The binder covers a largely nonpolar surface of a bacterial DUF2780 domain-containing protein, where helices and their neighbouring loops present leucines among small residues such as glycine, alanine and serine. The binder is a nanobody (VHH), and its starting design meets this surface with all three CDR loops. All structures and effects on binding described here come from computational prediction, not from laboratory measurement.

Target: MELIKLLTEKLGVSQDQAQGGAGLLFQLAKDKLGPEDFGQIAQQVPGIDAMVESAPESGMLGSALKGLASGLGGGNAGLGNLAGLAGGFSKLGMDSGMIGKFVPVLLSFVQAKGGEALKGMLSRALS

Starting nanobody: QVQLQESGGGLVQPGGSLRLSCAASGSISGFIVMGWYRQDPGKGRELVALINILGSTEYAGSVKGRFTISRDNAKNTVYLEMSSLKPEDTAVYYCNAVDADRNGRFVEFWGQGTQVTVSS

The two are predicted to dock like this:
Amino acid sequence: MELIKLLTEKLGVSQDQAQGGAGLLFQLAKDKLGPEDFGQIAQQVPGIDAMVESAPESGMLGSALKGLASGLGGGNAGLGNLAGLAGGFSKLGMDSGMIGKFVPVLLSFVQAKGGEALKGMLSRALS
Amino acid sequence: QVQLQESGGGLVQPGGSLRLSCAASGSISGFIVMGWYRQDPGKGRELVALINILGSTEYAGSVKGRFTISRDNAKNTVYLEMSSLKPEDTAVYYCNAVDADRNGRFVEFWGQGTQVTVSS
């Protein structure tokens, strides 16, 4: 897959790490955008549904997380989403720092395929 | 294993500026959130500023426009640029970092604190 190859080449991760990490991020975007808006991104990213489906369980429990970092944008859901991503990346053998490296690559890929509108949509869903 | 080390505190006149730094050491990973809290004697800690790994920031209303949080992910370091300091900014400032384990459970770390004193 074109995106998986880009991730492995730019970030030095394995194919499984690239597929799983991208899958976790696209899963989050799908959950945030809903099926109609996510479908616009999916039209431009071949194999995205397979990536999402094969992503490791994020470890997110759906619980409200408070007291430690209250006041993050999107309240408890925003922090829970980051914890889920970190847990999933850890299961793939990647530290949380790789989340910050994956996102720019995904945004650039989506921009190249679907322009600034799709990049903006994905960026807002991931923030 | 993870340790947070604050620096940059001190005594400053009203209207002055300070830059706080907090560097993480030990078994280094990227933190999903880093931030600053402050505490007056006899009170609980209050949020000052947060920054997540994606670059999103949040500020307490009392410091908005005067303080800027930033992070250097390569150094696992968070900064707080404080300007237009007021006597009410006097407090011990604590660095905070949050990550999650492989099961998505939060792991939280705190620094020892650095004193900021704003007085004439």
């Amino acid at each position: 897959m074109e995106l998986i190859k880009l991730l492995t080449e730019k970030l030095g991760v394995s194919q499984d790490q690239a597929q799983g990490g991208a899958g976790l991020l696209f899963q989050l975007a799908k959950d945030k955008l809903g099926p109609e808006d996510f479908g616009q991104i999916a039209q431009q990213v071949p194999g995205i549904d397979a990536m999402v489906e094969s992503a490791p369980e994020s470890g997110m429990l759906g619980s409200a997380l408070k007291g430690l970092a209250s006041g993050l944008g999107g309240g408890n859901a925003g922090l829970g989403n980051l914890a889920g991503l970190a847990g999933g990346f850890s299961k793939l053998g990647m530290d949380s720092g790789m989340i910050g490296k994956f996102v720019p690559v995904l945004l650039s890929f989506v921009q190249a395929k679907g322009g600034e509108a799709l990049k903006g949509m994905l960026s807002r869903a991931l923030s | 294993q993870v340790q947070l080390q604050e620096s940059g505190g001190g005594l400053v006149q009203p209207g002055g500026s300070l830059r706080l730094s907090c560097a993480a050491s030990g078994s280094i990973s990227g933190f999903i959130v880093m931030g600053w809290y402050r505490q007056d004697p006899g009170k609980g800690r209050e949020l000052v500023a947060l920054i997540n790994i994606l670059g999103s920031t949040e500020y307490a209303g009392s410091v908005k426009g005067r303080f800027t949080i930033s992070r250097d992910n390569a150094k696992n370091t968070v900064y707080l640029e404080m300007s237009s300091l007021k006597p009410e900014d006097t407090a011990v400032y604590y660095c905070n970092a949050v990550d999650a384990d492989r099961n998505g459970r939060f792991v939280e770390f705190w620094g020892q604190g650095t004193q900021v004193t704003v007085s004439s």

Numbering runs sequentially along each chain and follows no antibody scheme. Each step makes one mutation in the parent, meaning the best nanobody so far.

## Step 1: A100D

A100 in CDR3 rests against the target's helical A83. With aspartate in its place, the design ranks far worse than the parent, and the prediction cannot place it reliably on the target. The site probably has little room for a larger side chain and nothing to compensate a buried charge.

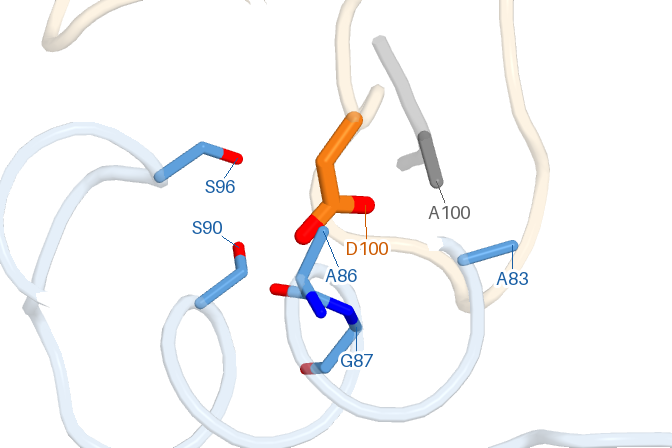
A100D laid onto the parent's pose near target A83, A86 and S96, with the old side chain gray, the new one orange and target residues blue. Each close-up shows one of several predicted models, with close polar atoms joined by dashes; the discussion ignores those that don't recur across predictions.

## Step 2: N103R

N103, also in CDR3, only grazes target G59 and is exchanged for a long, positively charged arginine. The variant comes out behind in the prediction. Its position on the target is uncertain, and so faint an original contact does not explain the loss.

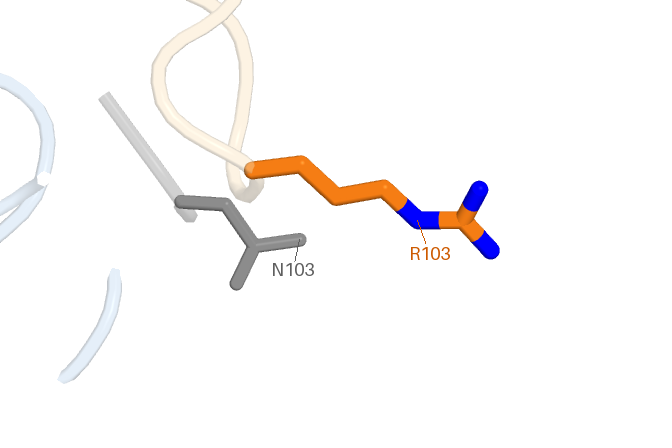
N103R, with no target residue near enough to be drawn.

## Step 3: D101N

This mutation removes the charge but keeps the shape of CDR3's D101, which brushes target G87. The result ranks far worse, with no dependable placement. Target contacts offer little explanation, though the carboxylate may help hold CDR3 in shape.

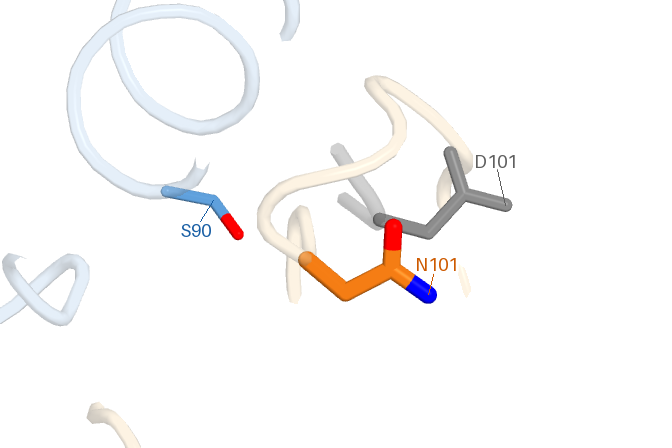
D101N laid onto the parent's pose, beside target S90.

## Step 4: L54D

L54 in CDR2 lies against the target's helical L82 and V103. Aspartate here comes out far behind, and no convincing complex forms in the model. The likely cost is twofold: nonpolar packing is lost, and a carboxylate must shed water to sit among hydrocarbon side chains.

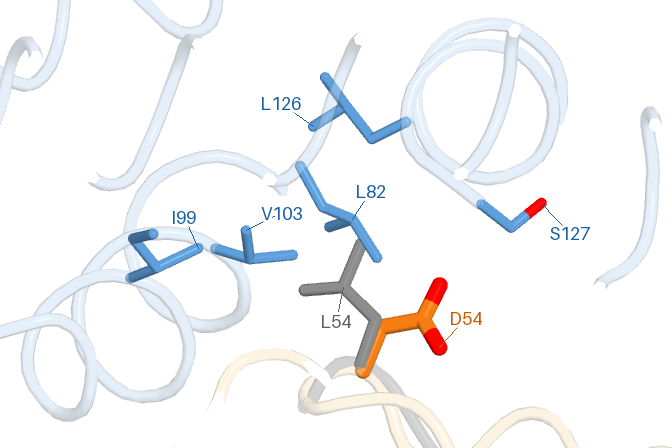
L54D laid onto the parent's pose, among target L82, I99, V103 and L126.

## Step 5: F106M

F106 in CDR3 sits in a hydrophobic cluster formed by target L65, L68, L79 and A83. Methionine in place of the ring ranks better, so F106M is carried forward in the new parent.

M106 keeps its contacts with target L65, L79 and A83 but loses L68. A flexible, unbranched side chain may fit the cluster more comfortably than a rigid ring does, even while touching less of it.

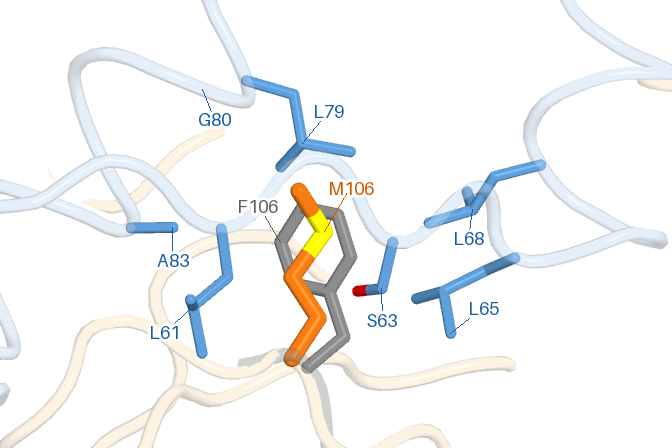
F106M amid target L65, L68, L79 and A83.

## Step 6: N103T

In this parent, CDR3's N103 lightly touches target L61 and K91. Changing it to threonine puts the design behind in the prediction. T103 makes no consistent contact, and the binder's I32 loses its packing against target L79. Since both arginine and threonine rank worse, asparagine may matter mainly for the conformation of the loop.

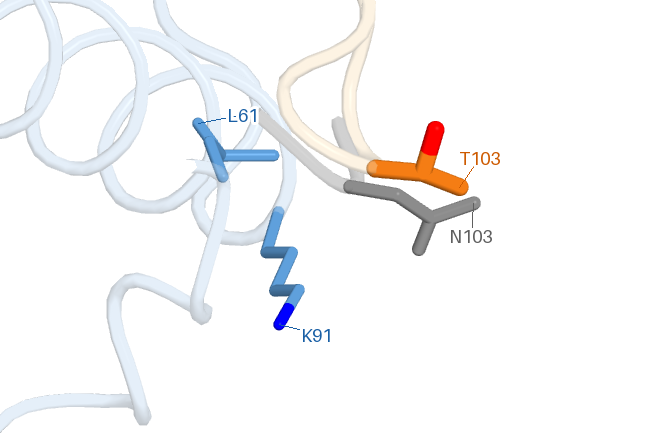
N103T near target L61 and K91.

## Step 7: I53L

CDR2's I53, which contacts target I99, becomes its isomer leucine. This ranks worse than the parent. L53 still meets I99, while the binder's S29 goes from hydrogen bonding with target D95 to simply resting against it. The altered branching may nudge the neighbouring CDR1, although that link is uncertain.

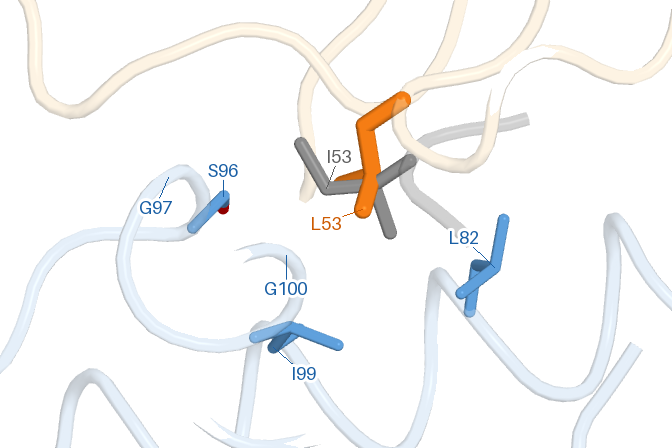
I53L beside target G97, I99 and G100.

## Step 8: L54I

The reverse exchange is made at CDR2's L54, now in contact with target L82, V103 and L126. The variant comes out about level, and the parent keeps leucine. I54 touches the same residues, though the hydrogen bond from binder S29 to target D95 disappears.

Set beside L54D, this suggests that nonpolar character matters more here than exact shape. It also makes the loss of that hydrogen bond a doubtful explanation for I53L.

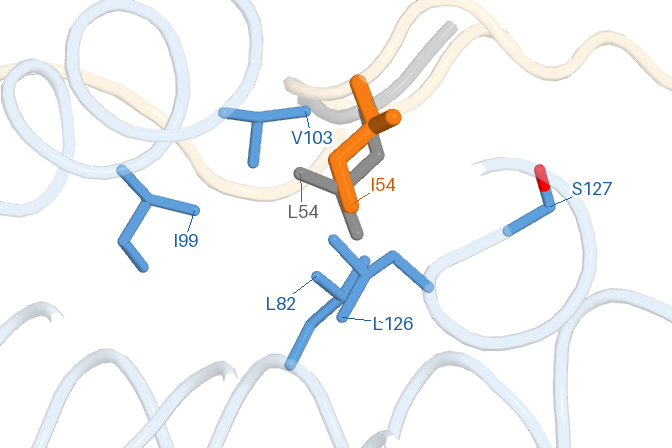
L54I among target L82, V103 and L126.

## Step 9: I32E

I32 in CDR1 nestles against target L79, L82 and A83. A glutamate there ranks far worse and leaves the nanobody without a well-defined position. As with L54D, the probable cause is a charge pressed into the hydrophobic face around target L82.

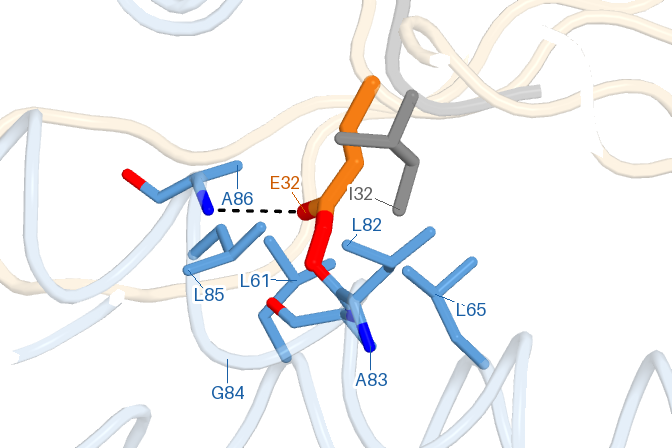
I32E near target L82, A83 and A86.

## Step 10: G104P

G104 in CDR3 skims target L61, A83 and G87, and is replaced by proline. The prediction puts this variant far behind and cannot settle on how it sits. Glycine allows backbone angles that proline's ring forbids, so the mutation plausibly distorts the turn of CDR3.

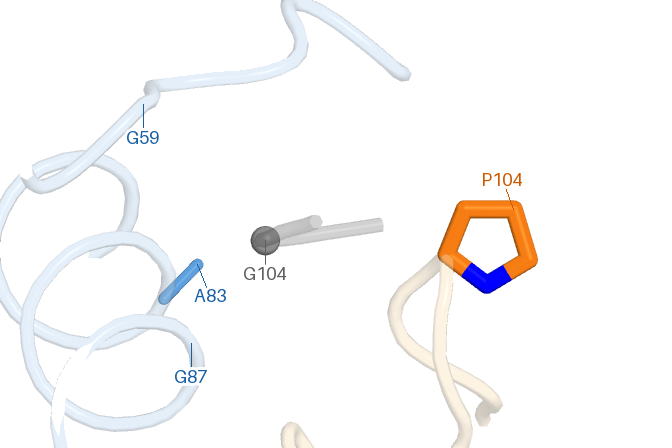
G104P laid onto the parent's pose, with target G59, A83 and G87.

## Step 11: R102N

CDR3's R102 lies along the target's helical S90 and K91. Shortened to asparagine, it ranks worse. N102 forms a hydrogen bond to S90 but no longer reaches K91, and binder I32 loses contact with target L79. The new bond apparently does not repay the packing supplied by the long arginine side chain.

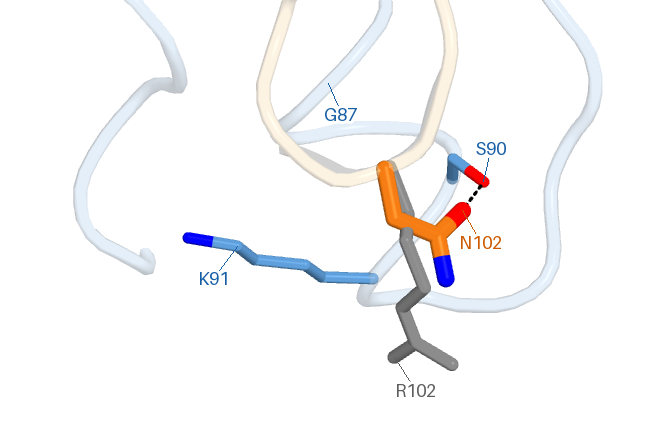
R102N beside target G87, S90 and K91.

## Step 12: S56T

S56 in CDR2 touches S127, the last residue of the target chain. Threonine, which adds a methyl group, leaves the ranking essentially unchanged, and serine stays. T56 only brushes S127, which suggests that this peripheral contact contributes little.

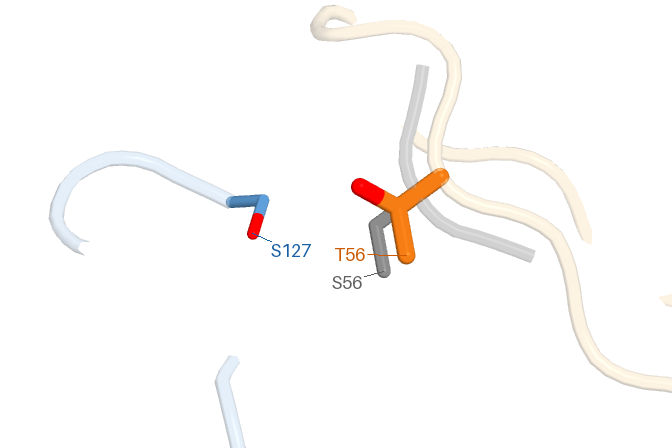
S56T next to target S127.

## Step 13: L50W

L50 in CDR2 meets L72 in a target loop and is enlarged to tryptophan. The design comes out ahead and becomes the parent, now carrying L50W/F106M.

W50 still lies against target L72, but the nanobody shifts its pose. Framework Y37 now reaches target S70, binder M106 picks up target L68, and binder S29 rests against target D95. The gain may come from this reseating as much as from the broad indole ring itself.

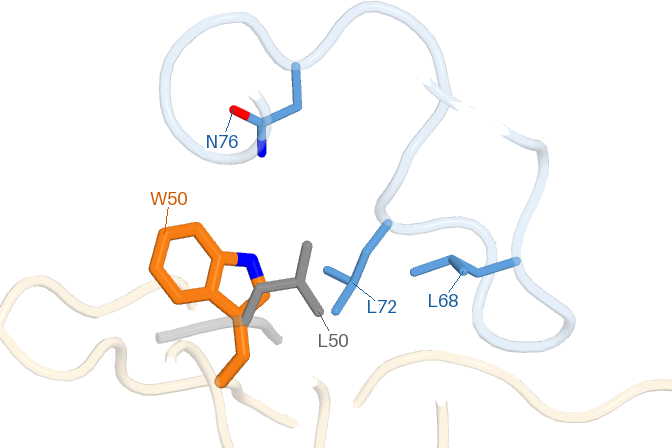
L50W with target L68, L72 and N76.

## Step 14: R105W

R105 in CDR3 has no lasting contact with the target. With tryptophan there, the design ranks worse. W105 leans on target K66 and binder R102 gains contact with target S90, while binder S29 loses its packing with target D95. These changes do not clearly explain the result, but a charged side chain may suit an apparently exposed position better than a large aromatic one.

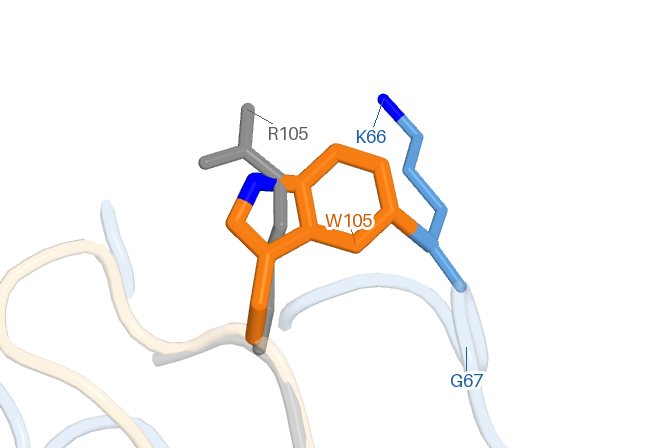
R105W beside target K66 and G67.

## Step 15: A100F

CDR3's A100, still seated on target A83, becomes phenylalanine. The variant falls far behind the parent, and its predicted placement is unreliable. A charged and an aromatic replacement both rank far worse, which points to size as the constraint: the loop seems to approach the helix too closely for much more than a methyl group.

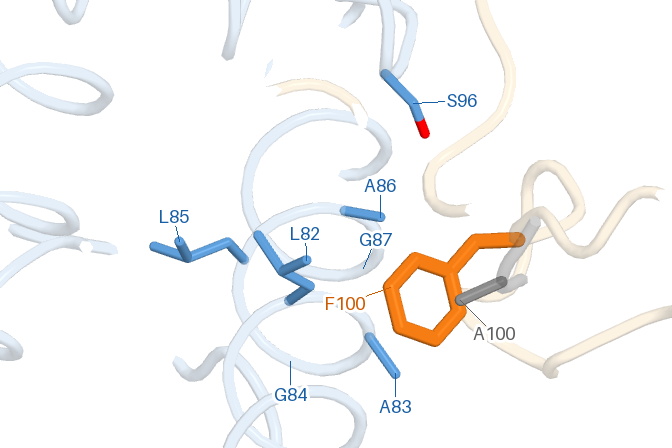
A100F laid onto the parent's pose, against target L82, A83, A86 and G87.

## The resulting design and what the target favors

The best design is L50W/F106M. It ranks far better than the starting nanobody, although its interface is predicted with only moderate confidence.

Final nanobody: QVQLQESGGGLVQPGGSLRLSCAASGSISGFIVMGWYRQDPGKGRELVAWINILGSTEYAGSVKGRFTISRDNAKNTVYLEMSSLKPEDTAVYYCNAVDADRNGRMVEFWGQGTQVTVSS

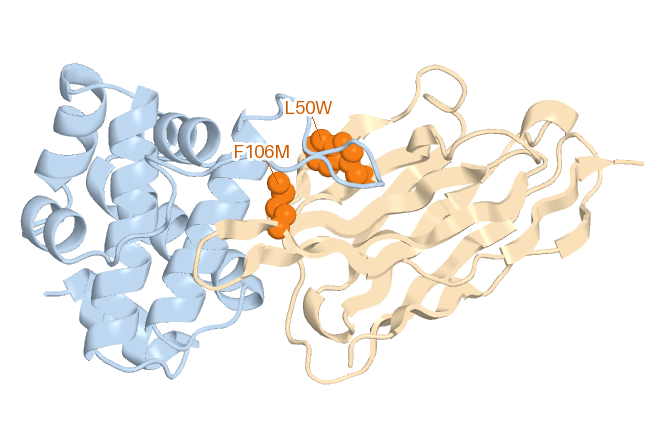
The whole final complex, with the target pale blue, the binder pale orange and the L50W/F106M side chains as orange spheres.

The predictions favor a hydrophobic core with each side chain matched to its site. Binder position 106 does better with flexible methionine than with phenylalanine against target L65, L68, L79 and A83, whereas position 50 benefits from tryptophan's bulk at target L72. Binder I32 and L54 cover the face around target L82 and are best kept nonpolar. Position 54 accepts leucine or isoleucine, while position 53 prefers isoleucine.

Around that core, binder D99 hydrogen bonds to target S96, and binder E108 hydrogen bonds to target S70 and the backbone of A69 and S70. Framework Y37 and W110 lie against the same target loop. None of these binder residues is mutated here, so their importance is untested.

In CDR3, the predictions favor keeping the small A100, the long R102, and D101, N103 and G104, which may shape the loop despite hardly touching the target. They argue against acidic side chains on the hydrophobic face, bulk at binder position 100, proline at 104 and tryptophan at 105.